Shaping a nanobody against precorrin-2 dehydrogenase

A tryptophan on one strand of the target offers its broad, flat ring to an approaching binder. Nearby lie a short helical stretch carrying acidic side chains and a loop with a proline and a phenylalanine. The target is precorrin-2 dehydrogenase from Alteromonadales, and the binder is a 116-residue nanobody.

Target sequence: MCIDHPLTERPKLSLTITRSLNVLVVGGGRAGYLKASSALKQKQLVTLLSERFNSECSALPCWQVQGDLYQWQWPDFEPFDLIYLALPWPHDEDKQQHLKQLCNQLMAKERLLCVSCRPELGNVVNPCVRQVGEYQLALSGSGDTPAVTRELTNSLAAHLAKIQQQENPL

Starting nanobody: EVQLVESGGGQVETGGSLRLSCQASGSWSSILAMAWFRQRPGKEREFVATIMMEDDRTTYGSSVKGRFTISRDNAKSTVYLQMNSLKPEDTAVYYCYARGPDSSSWGQGTQVTVSS

Predicted complex (target, then binder):
């Protein structure tokens, strides 16, 4: 289970990135799939790293590297602009310390880092995003209630689509 | 595991060019990425360039982007670094690096010296 750490008191800056990044997604399960699928839909260059890949990940049109994150060293991350650690937080204390040290190194090397289960260990988070015609709608909450944020985003996106139909009738 | 042998280093004047080569021996087809790093005098080893073997995706360090080009020749199992518009701050030992599925390898390094 991921630790929910509120981000309400931390600074936030919202930007739209308008070029393709080299994105690494670590995790071959559902969380990895969601991060990689979203990045691909937004026309990013995606590499997926895991020891094993579920069927959803295996079907993605991106490079899938079978490997062990704990064998990767700092130089292996240099090509990537944005790194998602989309794996469950390990129970093993040595692995926990390894990940904490890696997160610190990646941020010291000025990489964009999203740690799904421990957002406080990274420096970026994803909003909930929907594309509605030519518009991109993005909603970012405190992080405490991601399901509520997703439902609100879906409701707002449906409303925006309805407004656009009224302004541009077929 | 692969062994890496760099060549092409030497001394060149400011504004000049050099081309480094890194020949891999062993299983070339298993290499995931090849890269160049450098260590300037008194500094830690720093990233220069990488090429992803699957799709030739390349990335460059900010201080060399636009001046250096990484490329490969599969027939020769070789990766190149074309260095143009060289500056004295490019003086360093340049290391070839390879990432395989289970391990990584470093070359022994080749010295590049850029004189004023």

All structures and outcomes here are computed, with each effect judged by comparing predicted interfaces, and none is measured. Numbering runs sequentially along each chain and follows no antibody scheme.

In the starting model, the nanobody's first two binding loops, CDR1 and CDR2, gather around that tryptophan, target Trp63. The third, CDR3, meets target Trp72, Pro75 and Asp76, while the binder's framework residues Phe37, Phe47 and Trp106 lie against the helical stretch. Each round mutates the working design, meaning the best one so far.

Round 1. Binder threonine 58, in CDR2, changes to serine. The threonine only grazes target Asn22. The variant shows reduced predicted binding and is dropped. The model cannot place it confidently, and so faint a contact does not explain the loss. Threonine's branched side chain may help hold the local backbone in shape.

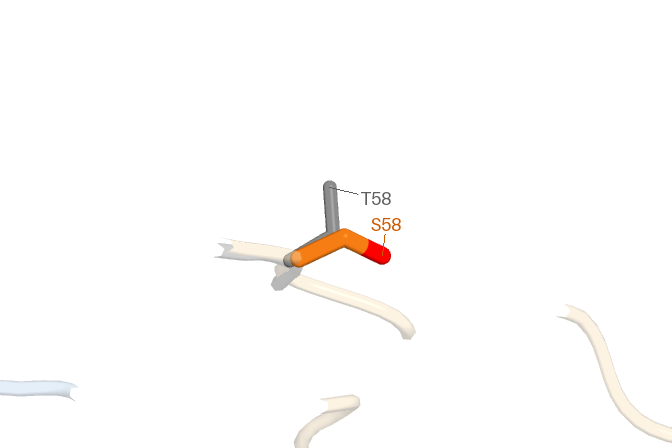
Threonine 58 to serine, with the old side chain gray and the new one orange; target residues, blue in these close-ups, are too distant to appear here. Each close-up shows one of several predicted models, with close polar atoms joined by dashes; some don't hold up in repeat predictions, and the text doesn't count them.

Round 2. Binder glutamate 54, a CDR2 residue resting against target Trp63, changes to serine. The mutation compromises predicted affinity, so glutamate stays. Ser54 still meets the ring, but binder Met52 loses its contact with target Pro79. A shorter side chain may support the loop less well against this surface.

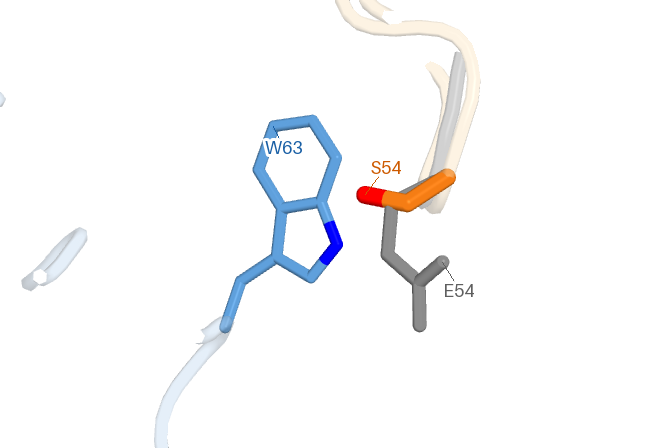
Glutamate 54 to serine, beside target Trp63.

Round 3. The same glutamate 54 changes to aspartate, which keeps the charge next to target Trp63 but is one carbon shorter. This conservative mutation weakens modelled binding and is set aside. No reliable arrangement of the complex emerges. Taken with serine, the result suggests that reach matters here and that negative charge alone is not enough.

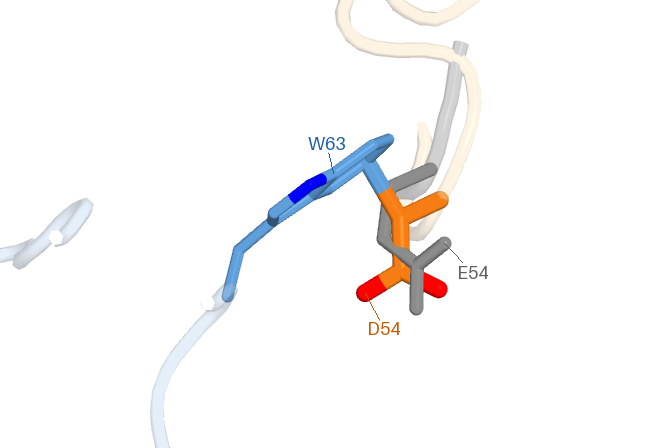
Glutamate 54 to aspartate, beside target Trp63.

Round 4. Binder aspartate 102, in CDR3, changes to arginine. The aspartate just brushes target Gln71. Owing to this mutation, the complex is predicted to strengthen, and Arg102 joins the working design. It makes only glancing contact with target Glu51, Asp68 and Gln71. Because Glu51 and Asp68 are acidic, a better match of charges is a plausible reason.

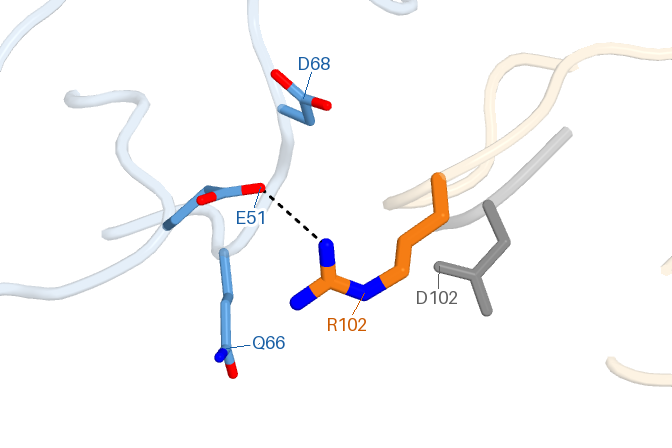
Aspartate 102 to arginine, with target Glu51, Gln66 and Asp68.

Round 5. Three binder mutations arrive together: leucine 32 to tyrosine in CDR1, and glutamate 54 to glutamine and threonine 59 to tyrosine in CDR2. The leucine touches target Trp63 and Val65, the glutamate Trp63, and the threonine Pro79. Predicted binding goes down, and none is kept. Tyr32 leaves target Trp63 for Val65 and Gln66, hydrogen bonding to the latter's backbone. Gln54 hydrogen bonds to target Trp63, and Tyr59 lies against target Asn22 and Pro79. Meanwhile, binder Met52 loses target Pro79 and Phe80. The lost nonpolar contact may outweigh the new hydrogen bonds, though no single mutation can be blamed.

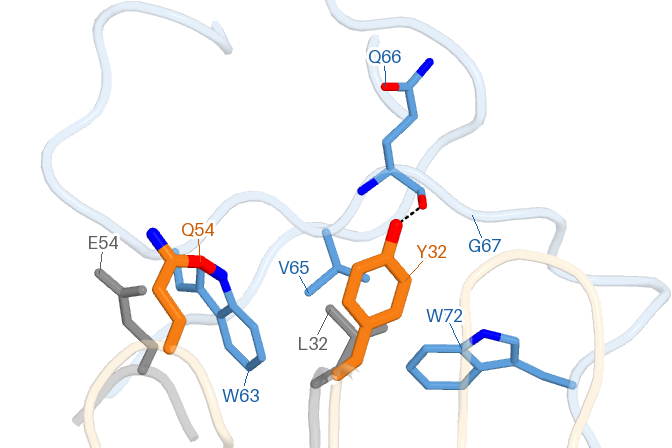
Leucine 32 to tyrosine and glutamate 54 to glutamine, with target residues including Trp63, Val65 and Gln66.

Round 6. Binder tyrosine 97, in CDR3, changes to lysine. The tyrosine sits against target Pro75 and Asp76 and hydrogen bonds to the aspartate. The variant shows greatly reduced predicted binding and is discarded. It has no dependable placement on the target. Lysine could in principle pair with an aspartate, but a flexible chain probably cannot replace a ring that covers the proline while positioning a hydroxyl.

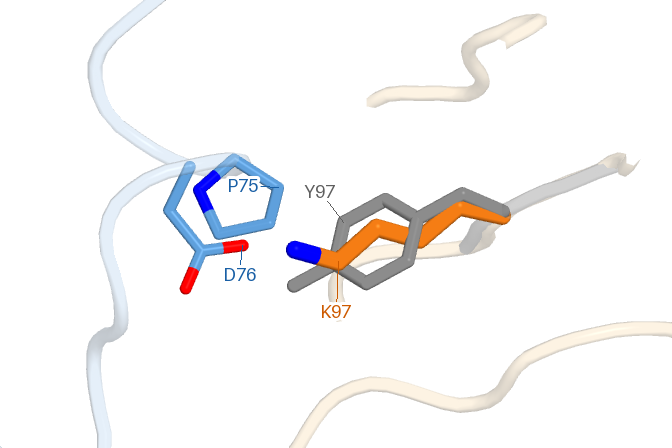
Tyrosine 97 to lysine, overlaid on the earlier design's pose, with target Pro75 and Asp76.

Round 7. Binder proline 101, in CDR3, changes to tyrosine. The proline skims target Gln66, Gly67 and Asp68. The mutation severely compromises computed affinity, so proline remains. The model finds no convincing way to seat the variant. Proline restricts the backbone and may set the loop's shape, or tyrosine may simply be too bulky here.

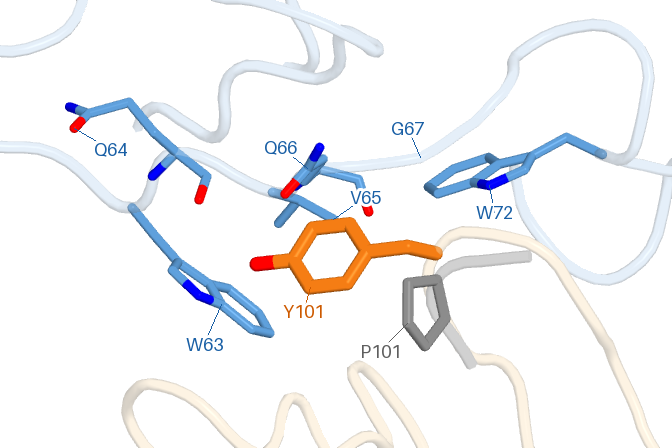
Proline 101 to tyrosine, overlaid on the earlier design's pose, with target Trp63 through Gly67 and Trp72.

Round 8. The binder takes leucine 32 to valine, glutamate 54 to phenylalanine and threonine 59 to arginine. The leucine contacts target Trp63 and Val65, the glutamate Trp63, and the threonine Pro79. This combination strengthens predicted binding, and all three enter the working design. Val32 keeps leucine's partners, and Phe54 puts an aromatic ring against target Trp63. Arg59 retains target Pro79, forms salt bridges with Glu78 and Asp81, and hydrogen bonds to the Glu78 backbone, although it nears the target's like-charged Arg111. Both ring packing and charge pairing could help, but this round cannot separate them.

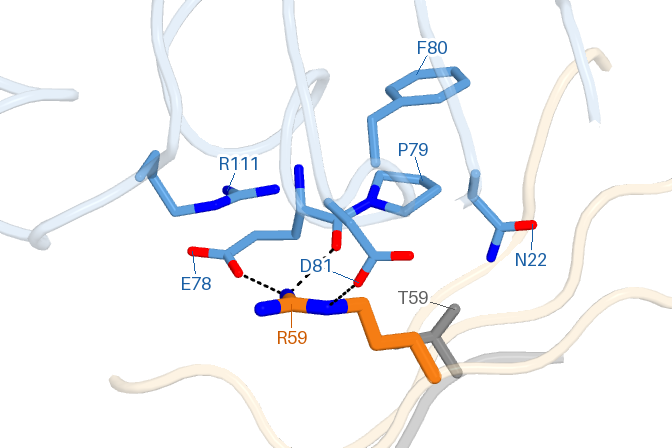
Threonine 59 to arginine, with target residues including Glu78, Pro79, Asp81 and Arg111.

Round 9. Binder arginine 102, which now forms a salt bridge with target Glu51, changes back to aspartate. With this mutation, the modelled complex stays about as strong as before, and the working design keeps arginine. Asp102 merely grazes target Gln71. The salt bridge seems to be worth little in this setting, so the benefit in round 4 may depend on the rest of the interface.

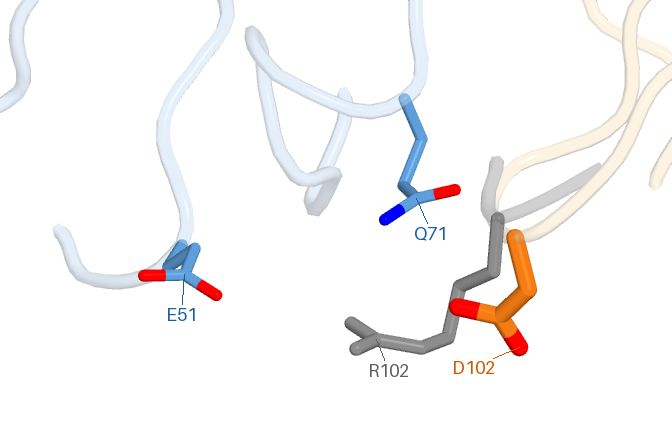
Arginine 102 to aspartate, with target Glu51 and Gln71.

Round 10. Binder arginine 59 changes to tyrosine. The arginine pairs with target Glu78 and Asp81 and leans on Pro79. Predicted binding goes down sharply, so arginine stays. Tyr59 touches target Asn22 and Pro79 but makes no salt bridges. Binder Met52 also loses target Phe80, and binder Arg57 loses target Leu45. This single mutation suggests that a positive side chain at 59 helps seat much of CDR2.

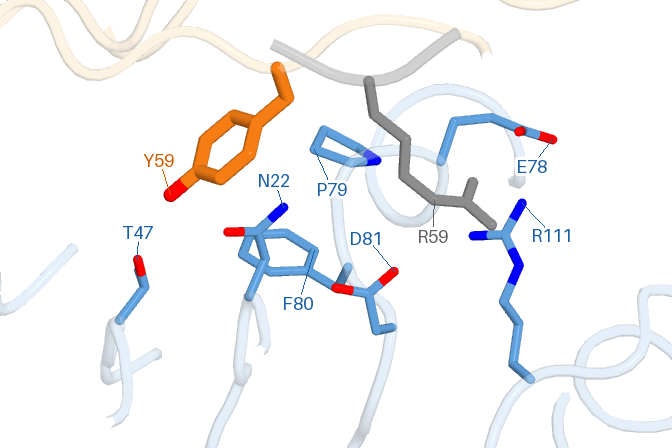
Arginine 59 to tyrosine, with target residues including Asn22, Glu78, Pro79 and Asp81.

Round 11. The binder's CDR2 takes phenylalanine 54 to methionine, arginine 57 to histidine and arginine 59 to lysine. Phe54 covers target Trp63, Arg57 hydrogen bonds to target Asn22, Thr47 and the Leu45 backbone, and Arg59 pairs with target Glu78 and Asp81. The variant shows essentially unchanged predicted binding and is not adopted. Met54 still meets target Trp63, His57 rests on target Asn22 and Leu45, and Lys59 holds target Asp81 and the Glu78 backbone. Each replacement may preserve enough of the old role, though gains and losses could also cancel.

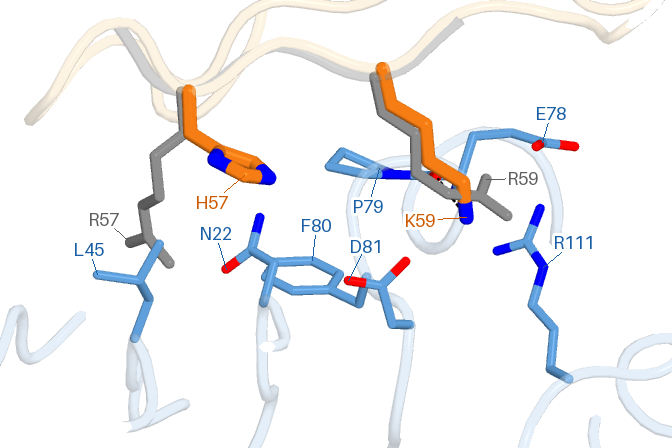
Arginine 59 to lysine and arginine 57 to histidine, with target residues including Asn22, Leu45, Glu78 and Asp81.

Round 12. Binder tyrosine 97, still against target Pro75 and hydrogen bonded to Asp76, changes to proline. The mutation badly compromises expected affinity and is rejected. The variant's position on the target is uncertain. Like lysine, proline lacks the aromatic ring and hydroxyl, and it may also distort the backbone at the base of CDR3.

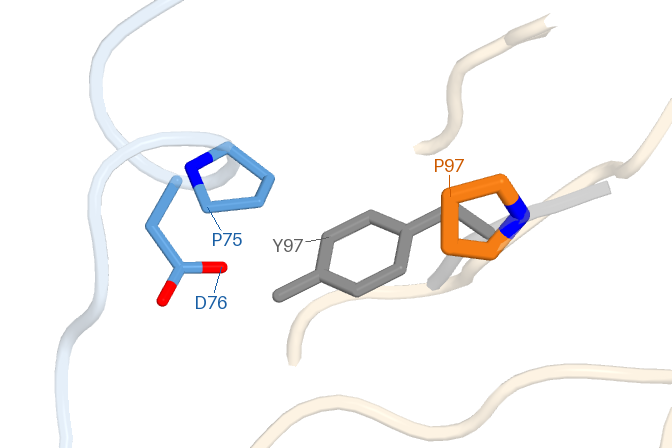
Tyrosine 97 to proline, overlaid on the earlier design's pose, with target Pro75 and Asp76.

Round 13. The binder takes phenylalanine 54 to serine, proline 101 to glutamate and arginine 102 to tyrosine. Phe54 lies on target Trp63, Pro101 skims target Gln66 through Asp68 and Trp72, and Arg102 pairs with target Glu51. This triple mutation greatly weakens modelled binding and is dropped. Ser54 still touches the tryptophan, while Glu101 and Tyr102 make only faint contacts around target Gln66 through Asp68. Less cover for Trp63, a looser CDR3 and an acid near Asp68 are all possible causes.

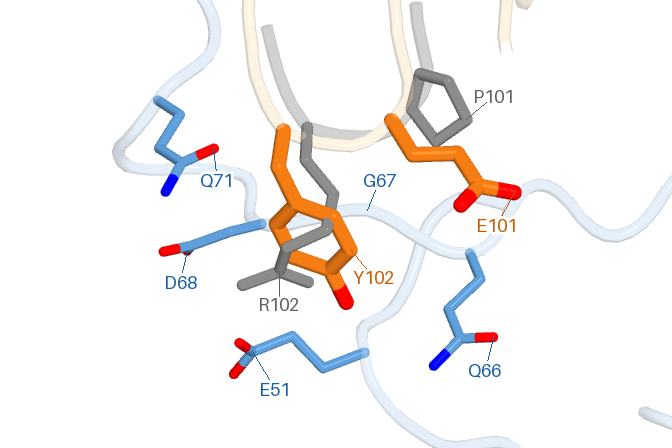
Arginine 102 to tyrosine and proline 101 to glutamate, with target Glu51, Gln66, Gly67, Asp68 and Gln71.

Round 14. Binder serine 103, a CDR3 residue at the edge of target Gln71, changes to glycine. After this mutation, the predicted complex holds about as well as before, and serine is retained. Gly103 makes no consistent contact with the target, which suggests that the side chain here contributes little.

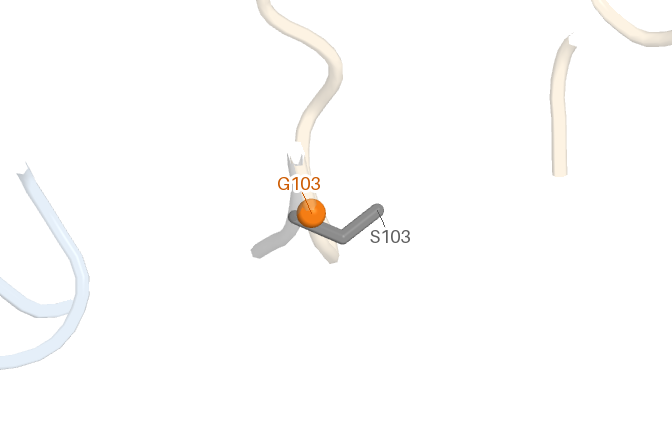
Serine 103 to glycine, with no target residue near enough to be drawn.

Round 15. Binder arginine 99, in CDR3, changes to threonine. The arginine lies against target Trp72, forms a salt bridge with Asp76 and hydrogen bonds to the Gln71 backbone. Predicted binding goes up, and the mutation is kept. Thr99 touches target Trp72 and Asp76, hydrogen bonding to the latter. New hydrogen bonds link the backbone of binder Gly100 to target Trp72, and that of binder Pro101 to the target's Asp68 backbone. In CDR2, Arg57 settles against target Asn22 but loses its hydrogen bonds to Leu45 and Thr47, and Arg59 leaves target Pro79. The smaller residue probably lets CDR3 fit more closely, repaying the lost salt bridge.

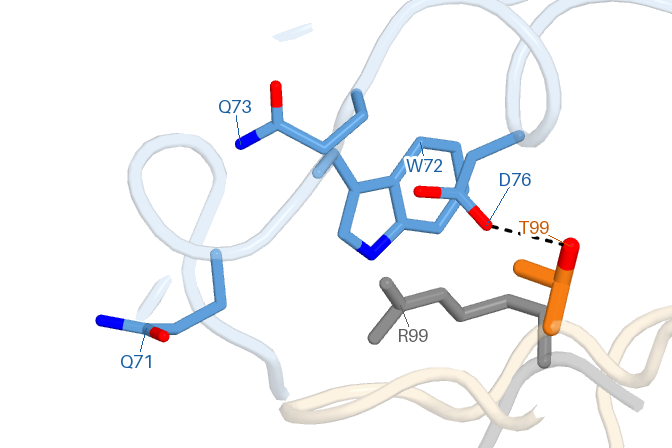
Arginine 99 to threonine, with target Gln71, Trp72, Gln73 and Asp76.

The best design overall carries leucine 32 to valine, glutamate 54 to phenylalanine, threonine 59 to arginine, arginine 99 to threonine and aspartate 102 to arginine. Its predicted binding is far better than that of the starting nanobody, and its interface is modelled with confidence.

Final nanobody: EVQLVESGGGQVETGGSLRLSCQASGSWSSIVAMAWFRQRPGKEREFVATIMMFDDRTRYGSSVKGRFTISRDNAKSTVYLQMNSLKPEDTAVYYCYATGPRSSSWGQGTQVTVSS

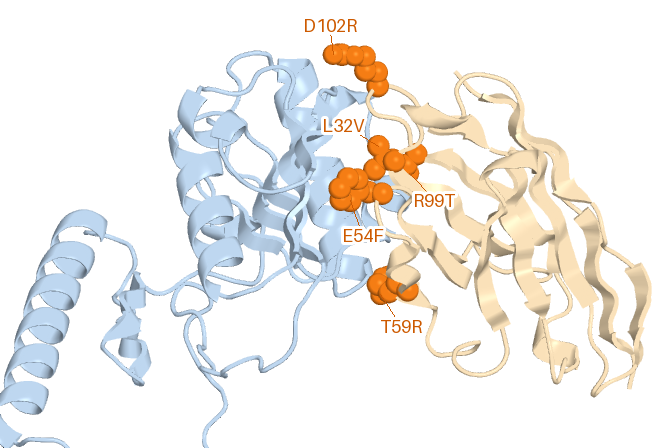
The whole final complex, with the target pale blue, the binder pale orange and the side chains that differ from the start as orange spheres.

Against this target, the predictions favor nonpolar cover for Trp63, supplied by binder Val32, Met52 and Phe54. They also favor a long, positive side chain at binder position 59, facing target Glu78 and Asp81. Methionine at 54, histidine at 57 and lysine at 59 are tolerated as a set. Along the target's helical stretch, binder Tyr97 appears central, flanked by framework aromatics that remain untested. The rest of CDR3 does best with a compact threonine at 99 and proline at 101, its backbone bonding to the target, while arginine at 102 helps in only one of the two settings tried.

The predictions disfavor short polar residues at binder position 54, serine at 58, tyrosine at 59 or 101, and lysine or proline at 97. Positive charge pays only where it fits: beside target Asp76, the models prefer the binder's neutral tyrosine and threonine to lysine and arginine.